Scientist: The target is large ribosomal subunit protein bL17, from the Cyanobacteriota/Melainabacteria group: MRHRKGNAKLSKPTDQRLAMLRSIVRSLFIYGHVNVTVTRAKEARRMAEKLITCAKTNDLFSRRKVESVLHDQAVVTNIFKSFPERFEGRAGGYTRIIKIGRRRGDAALLARLELV

The starting minibinder is: HIMNRDEVRAEIARLLREILRDMGEPPPSEEFVDEVLAFAIVFAPPGGSEEGTRAAVREFMDFVAEVLRDQ

Predicted structure:
Amino acid sequence: MRHRKGNAKLSKPTDQRLAMLRSIVRSLFIYGHVNVTVTRAKEARRMAEKLITCAKTNDLFSRRKVESVLHDQAVVTNIFKSFPERFEGRAGGYTRIIKIGRRRGDAALLARLELV
Amino acid sequence: HIMNRDEVRAEIARLLREILRDMGEPPPSEEFVDEVLAFAIVFAPPGGSEEGTRAAVREFMDFVAEVLRDQ
């Protein structure tokens, strides 16, 4: 029996999908922007804005919560130093999503997620 | 009654098992449950009434389901 060839795309293992979201958020905080699909940008924005609110609180308890999510003390140190001042006087809307077109081949909607 | 960390973790494990079952995936590892709990503490900090905490946990787990299904 002839095997039918398909364009099966292997999904990321389910237990690694939150790790991928964490990596996207770390990249956003390190570089100030990241290019991902629109869907992933919306997911990462929800996480990033909660983490920025924690950084603005700027106390030890908030720092420990953020460390437990990001798993990167250097990134956490940098955002706790810079984000309280950067986002001072702003009550949300710390990021923006800019649609940048479709990925070649599979037509996925791409976006730039960036810090404001 | 105010839910403690172990009670929140148990609720997360229960909901996560349901989500993965509905997706046709194996049940979550203990490590995966603990990772989801770390996220939950940021999104839905414990405290207040049991009813309020359960509602916040469910709202967060709806977000988790969205994330897990979008891959």

Colleague: All structures and binding effects here are computational predictions, not experimental measurements.

Scientist: What does Ala38Ser/Ile41Trp/Val67Arg do to the binder?

Colleague: It is predicted to be very damaging, leaving no reliable pose. In helix 2, Ala38 rests on target Ser68 and Ile41 on target Lys65; in helix 3, Val67 meets target Leu21 and Glu43. Added bulk or polarity may disrupt these fits, but no single mutation can be blamed.

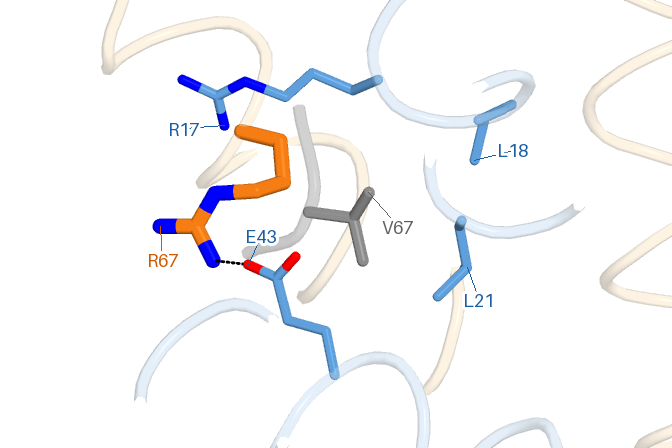
Val67Arg near target Arg17, Leu18, Leu21 and Glu43, with the old side chain gray, the new one orange and target residues blue. Each close-up shows one of several predicted models, with close polar atoms joined by dashes; the text follows the consensus of the predictions, so the two can differ.

Scientist: And Phe63Ile/Glu66Asp, in helix 3?

Colleague: That is predicted to bind far worse, with no trustworthy placement. Binder Phe63 lies against target Leu21, Glu43 and Arg46, while Glu66 only grazes Glu43, making the lost ring the likelier cause.

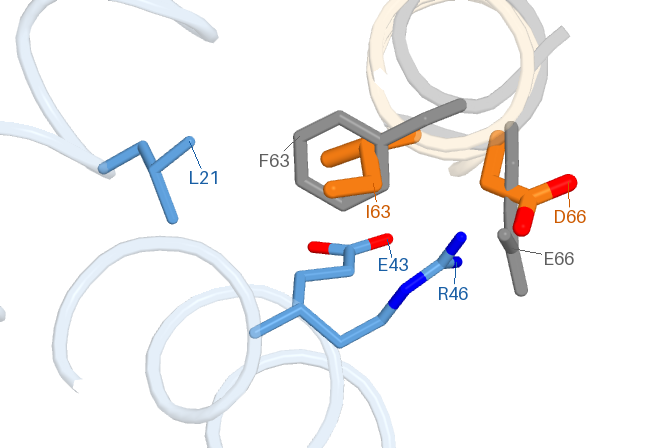
Phe63Ile/Glu66Asp with target Leu21, Glu43 and Arg46.

Scientist: What about Phe39Gln, in helix 2?

Colleague: It is predicted to weaken binding sharply, and the pose becomes uncertain. Phe39 covers target Leu18, Met47 and Val69, a hydrophobic patch that a polar amide probably suits poorly.

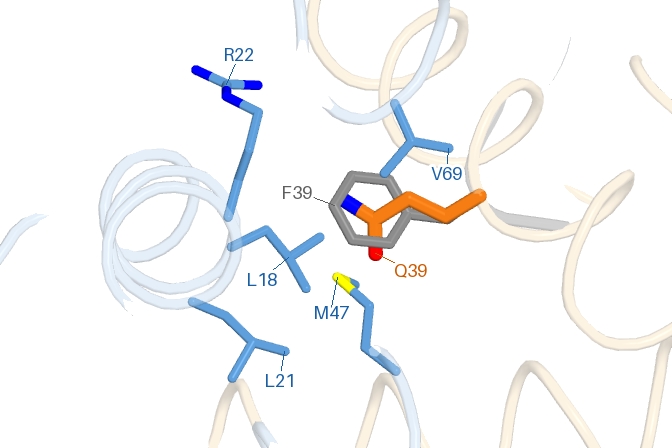
Phe39Gln with target Leu18, Leu21, Arg22, Met47 and Val69.

Scientist: How does Glu66Gln/Arg69Lys fare, in helix 3?

Colleague: The pair is predicted to be tolerated, without gain. Old and new side chains alike only brush the target, position 66 at Glu43 and position 69 at Arg17. The parent sequence stays.

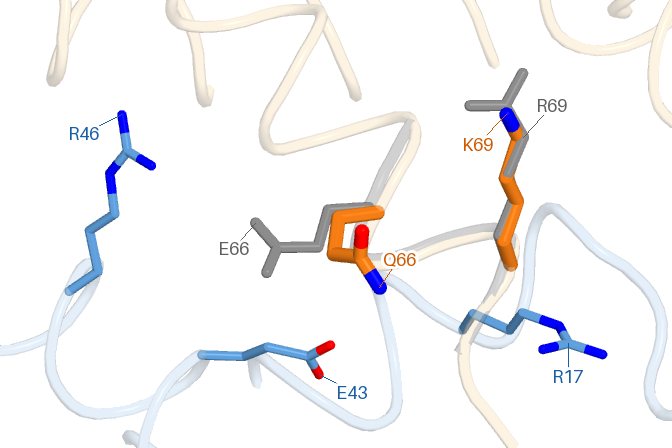
Glu66Gln/Arg69Lys near target Arg17, Glu43 and Arg46.

Scientist: Next is Phe43Ile/Phe63Gln, in helices 2 and 3.

Colleague: By the score it is far inferior, and no dependable complex emerges. Binder Phe43 lies on target Arg46, Met47 and Lys50, and Phe63 shares Arg46. Flat rings pack well along such long side chains, so losing both plausibly removes much of the support.

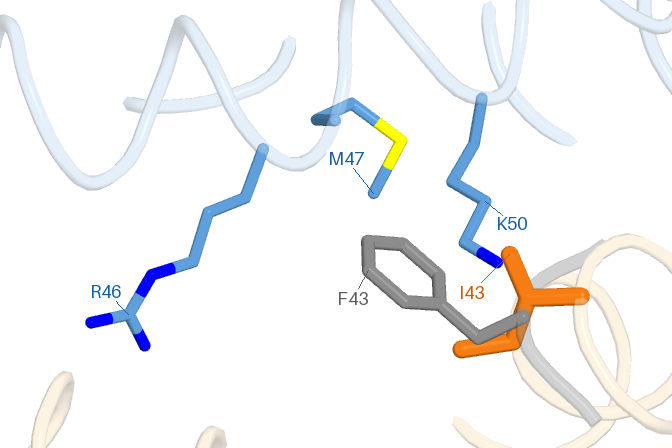
Phe43Ile laid onto the parent's pose, with target Arg46, Met47 and Lys50.

Scientist: What does Val64Leu do, in helix 3?

Colleague: It is predicted to be harmless but no better, so it is not kept. Valine has no steady target contact, and leucine just reaches target Leu18. Binder Phe32 and Phe39 gain packing on target Thr14 and Arg22 respectively, while binder Glu25 loses its hydrogen bond to Thr14.

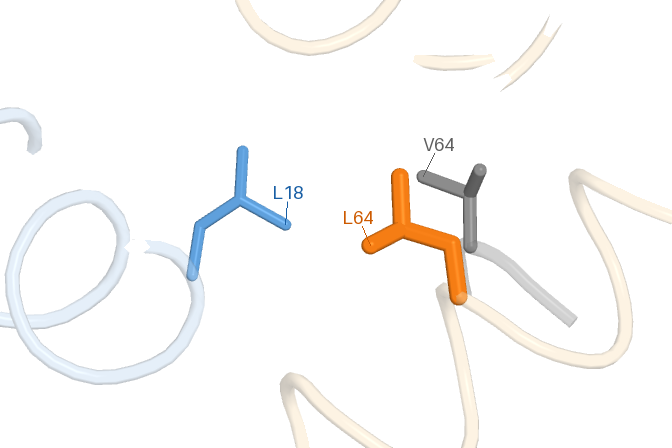
Val64Leu beside target Leu18.

Scientist: And Ile41Val/Val42Ala/Phe43Tyr, along helix 2?

Colleague: This is predicted to bind worse, and the pose changes. Position 41 leaves target Lys65. Val42 nestles among target Lys50, Leu51, Lys65 and Val69, whereas Ala42 meets target Arg64. Tyr43 lies on target Phe61, away from its old site. The smaller side chains may hold the helix less well.

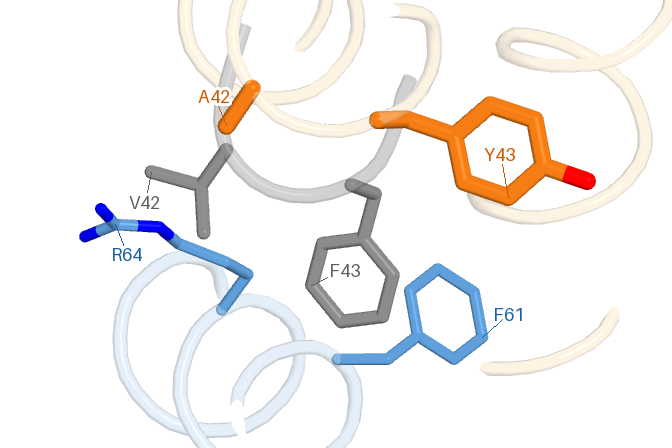
Val42Ala/Phe43Tyr with target Phe61 and Arg64, the old binder laid onto the new pose.

Scientist: What about Glu35Asp/Ala40Phe, also in helix 2?

Colleague: It is predicted to be advantageous and becomes the parent sequence. Asp35 keeps the salt bridge to target Arg22, and position 40 has no steady target contact either way. Binder Phe39 gains packing on Arg22, while Glu25 loses its hydrogen bond to target Thr14. These contacts do not clearly explain the gain.

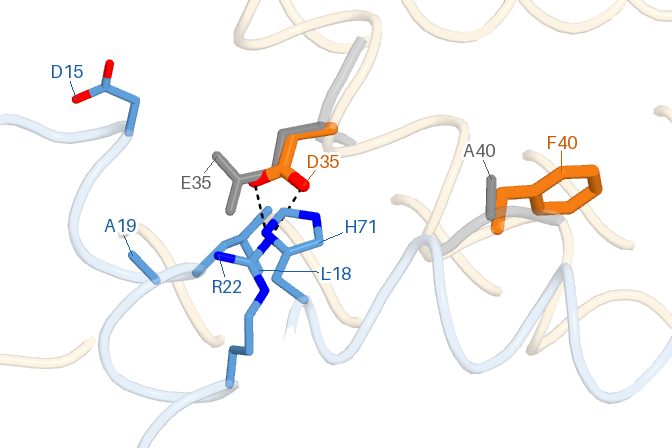
Glu35Asp/Ala40Phe near target Asp15, Leu18, Ala19, Arg22 and His71.

Scientist: How does Val42Phe fare?

Colleague: It is predicted to be very harmful, with no credible pose. The hollow that target Lys50, Leu51, Lys65 and Val69 form around the valine is probably too tight for a ring.

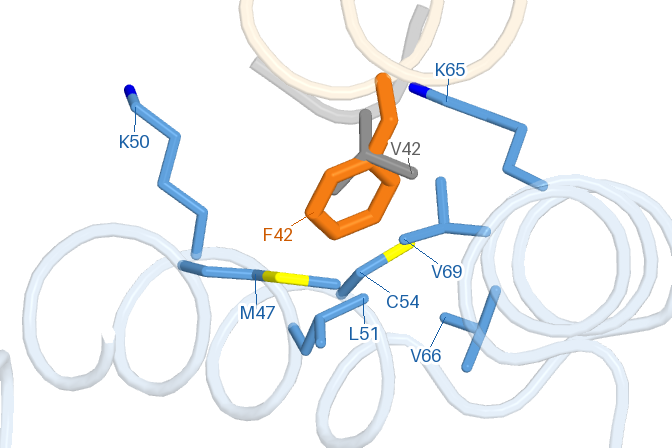
Val42Phe with target Met47, Lys50, Leu51, Lys65 and Val69.

Scientist: Next is Leu20Glu/Phe43Leu/Phe63Leu, one in each helix.

Colleague: Together they are predicted to weaken binding greatly. Leu20 packs on target Thr14; Glu20 adds a hydrogen bond there and a salt bridge to target Lys12, but sits near the like-charged target Asp15. Leu43 keeps only target Lys50, and Leu63 only target Arg46. The lost packing may outweigh the new polar contacts.

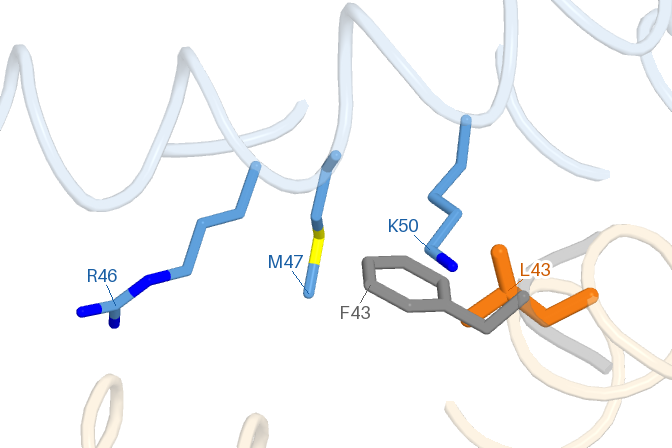
Phe43Leu with target Arg46, Met47 and Lys50.

Scientist: And Ile41Val/Phe43Glu/Leu68Glu?

Colleague: It is far inferior by the score and has no convincing placement. Ile41's packing on target Lys65, Phe43's on target Arg46, Met47 and Lys50, and that of helix 3's Leu68 on target Thr14 are all at stake. Nearby positive charges apparently do not make up for lost nonpolar surface.

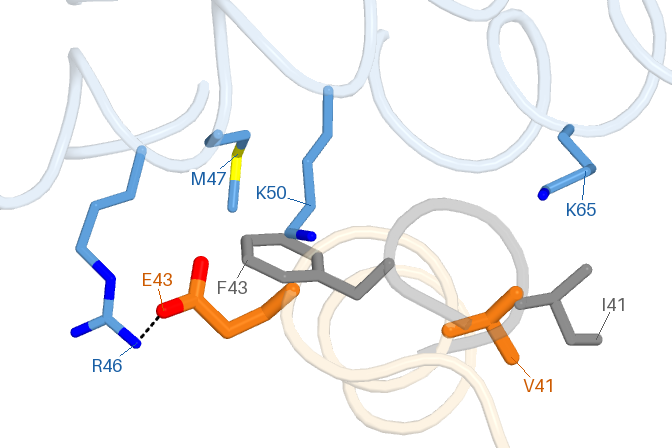
Phe43Glu/Ile41Val with target Arg46, Met47, Lys50 and Lys65.

Scientist: What does Phe43Trp do?

Colleague: It is predicted to strengthen binding and joins the parent sequence. Trp43 keeps target Arg46 and Lys50 but gives up Met47, which binder Val42 now touches. Binder Asp35 also gains packing on target Leu18. The broader ring may suit the arginine and lysine while letting helix 2 settle closer.

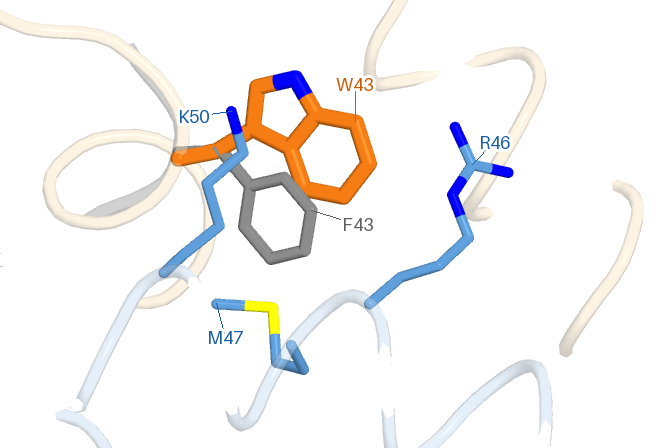
Phe43Trp with target Arg46, Met47 and Lys50.

Scientist: What about Leu20Phe/Asp35Tyr/Phe63Ala?

Colleague: The combination is predicted to be severely damaging, and no pose is dependable. It enlarges the side chain against target Thr14, removes the acid paired with target Arg22, and strips the ring from target Leu21, Glu43 and Arg46. Any of these could matter.

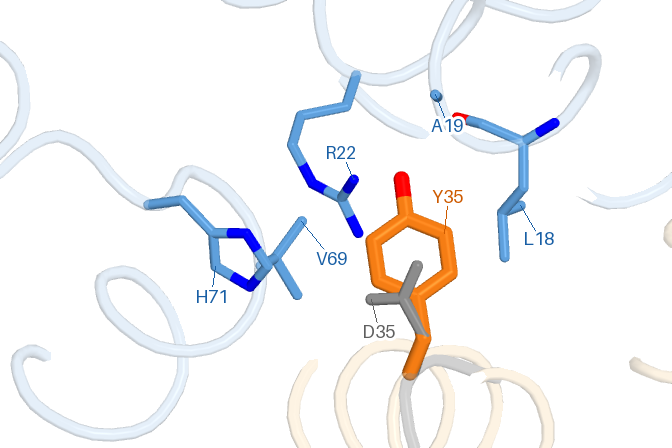
Asp35Tyr laid onto the parent's pose, with target Leu18, Ala19, Arg22, Val69 and His71.

Scientist: And Glu30Asp, in helix 2?

Colleague: It is predicted to be neutral. Neither acid makes steady contact with the target, and the parent sequence stays.

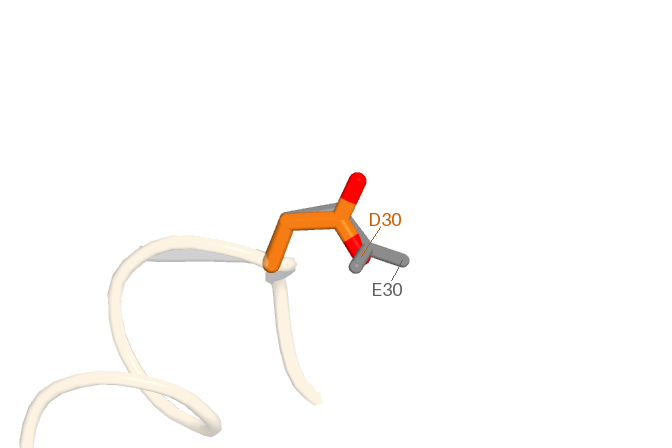
Glu30Asp, with no target residue close enough to draw.

Scientist: How does Leu68Arg fare?

Colleague: It is predicted to bind much worse. Leu68 packs on target Thr14 and hydrogen-bonds through its backbone to target Arg17. Arginine loses both and puts a positive charge near Arg17, probably causing repulsion. Binder Met23, Asp35 and Asp70 also lose contacts with target Thr14, Leu18 and Arg17 respectively.

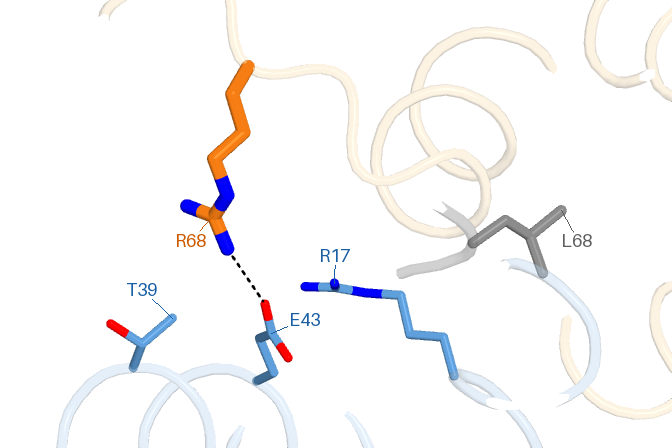
Leu68Arg with target Arg17, Thr39 and Glu43, the old binder laid onto the new pose.

Scientist: What does Val42Tyr do?

Colleague: It is predicted to be very harmful, leaving the placement unresolved. Valine now sits among target Met47, Lys50, Leu51, Lys65 and Val69. As with phenylalanine, crowding is the likely cause.

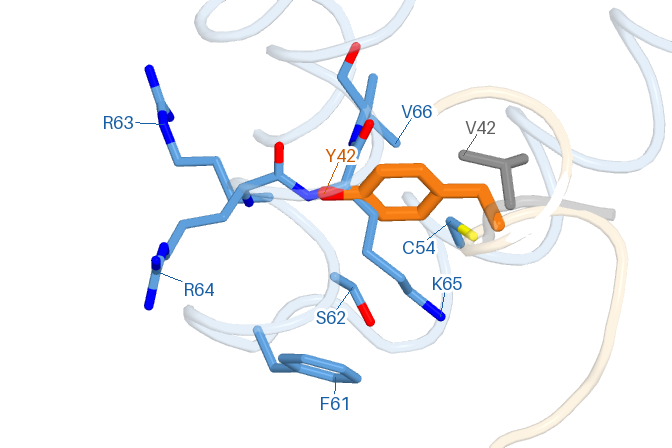
Val42Tyr laid onto the parent's pose, near target Cys54, Phe61, Arg64, Lys65 and Val66.

Scientist: Next is Leu15Glu/Pro45Asn/Val64Leu, in helix 1, the loop after helix 2, and helix 3.

Colleague: This step is superior by the score and becomes the parent sequence. Asn45 hydrogen-bonds to target Lys65, where proline had no steady contact. Position 15 stays off the interface, and Leu64 skims target Leu18. Binder Glu25 gains packing on target Pro13 and hydrogen bonds to target Thr14, while Phe63 loses target Leu21. The new bonds may help, but no mutation can take sole credit.

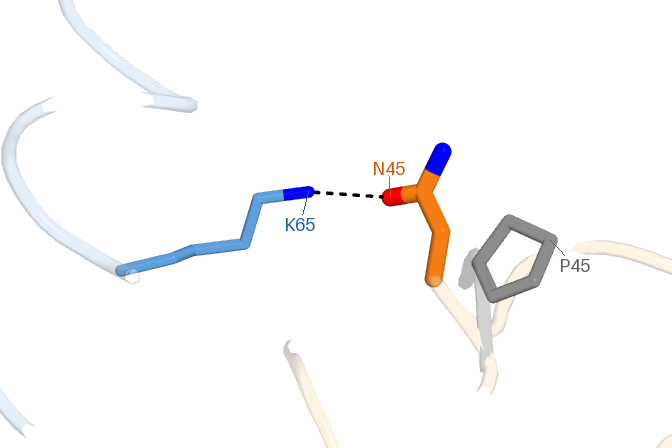
Pro45Asn beside target Lys65.

Scientist: And Phe32Tyr/Val67His, in helices 2 and 3?

Colleague: The pair is predicted to weaken binding. Tyr32 keeps the packing on target Thr14, Asp15 and Leu18 and adds a hydrogen bond to Thr14's backbone. His67 keeps target Leu21 and Glu43 and hydrogen-bonds to target Arg17, Arg40 and Glu43. Binder Glu59 gains a salt bridge to target Arg46 and Phe63 regains Leu21, but Trp43 loses packing on target Lys50, and Asp70 on Glu43. Burying polar groups may cost more than their bonds repay.

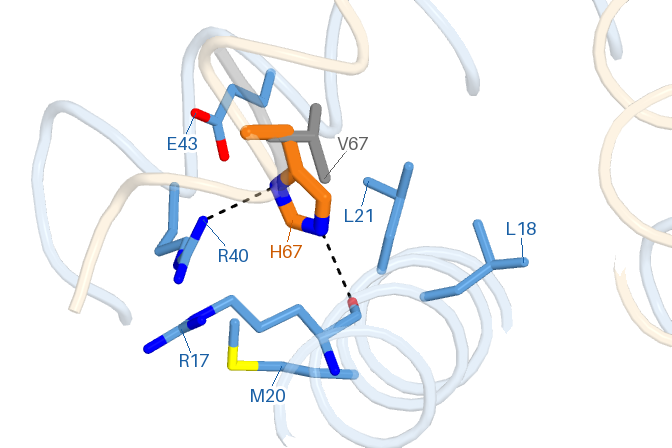
Val67His with target Arg17, Leu18, Met20, Leu21, Arg40 and Glu43.

Scientist: What about Phe39Leu/Val67Ile?

Colleague: It is predicted to bind far worse. Leu39 keeps target Leu18, Met47 and Val69 but loses Leu21 and Arg22, while Ile67 keeps valine's partners. Binder Asp35, Val42 and Phe63 also lose packing. The smaller side chain at 39 is the likelier cause, though it is not isolated.

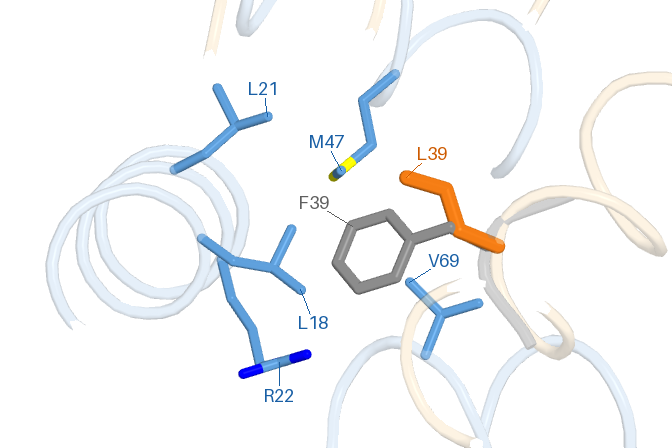
Phe39Leu with target Leu18, Leu21, Arg22, Met47 and Val69.

Scientist: Which design is best overall?

Colleague: The one carrying Leu15Glu/Glu35Asp/Ala40Phe/Phe43Trp/Pro45Asn/Val64Leu. It is predicted to bind far better than the start, with a confidently modelled interface: HIMNRDEVRAEIARELREILRDMGEPPPSEEFVDDVLAFFIVWANPGGSEEGTRAAVREFMDFLAEVLRDQ

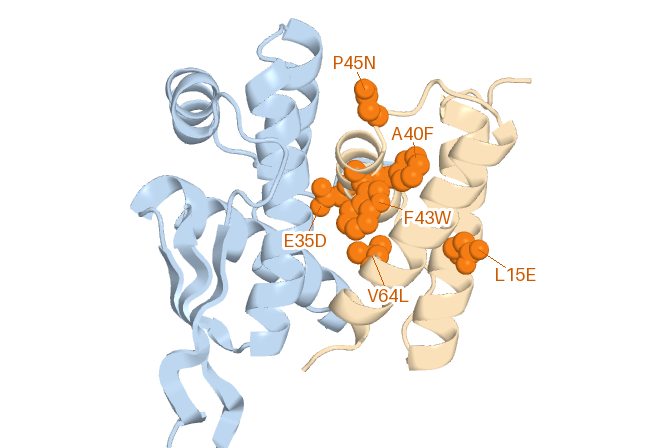
The final complex, with the target pale blue, the binder pale orange and side chains that differ from the start as orange spheres.

Scientist: So what does this target want from a binder?

Colleague: The predictions favor well-fitted nonpolar packing along helices 2 and 3. Binder position 39 suits phenylalanine, spanning target Leu18, Leu21, Arg22, Met47 and Val69. Position 42 suits a compact valine, and position 43 a tryptophan against target Arg46 and Lys50. Leucine is favored at 68, on target Thr14. Phe63 and Val67, around target Glu43, also look worth keeping, though they change only alongside other mutations.

Around that core, the best model has binder Asp35 paired with target Arg22, Asn45 bonded to target Lys65, Glu25 to target Thr14, and Asp70 to target Arg17 and Arg40. The predictions disfavor rings at 42, glutamine at 39, arginine at 68, and combinations that shrink the aromatic side chains or trade packing for polar contacts.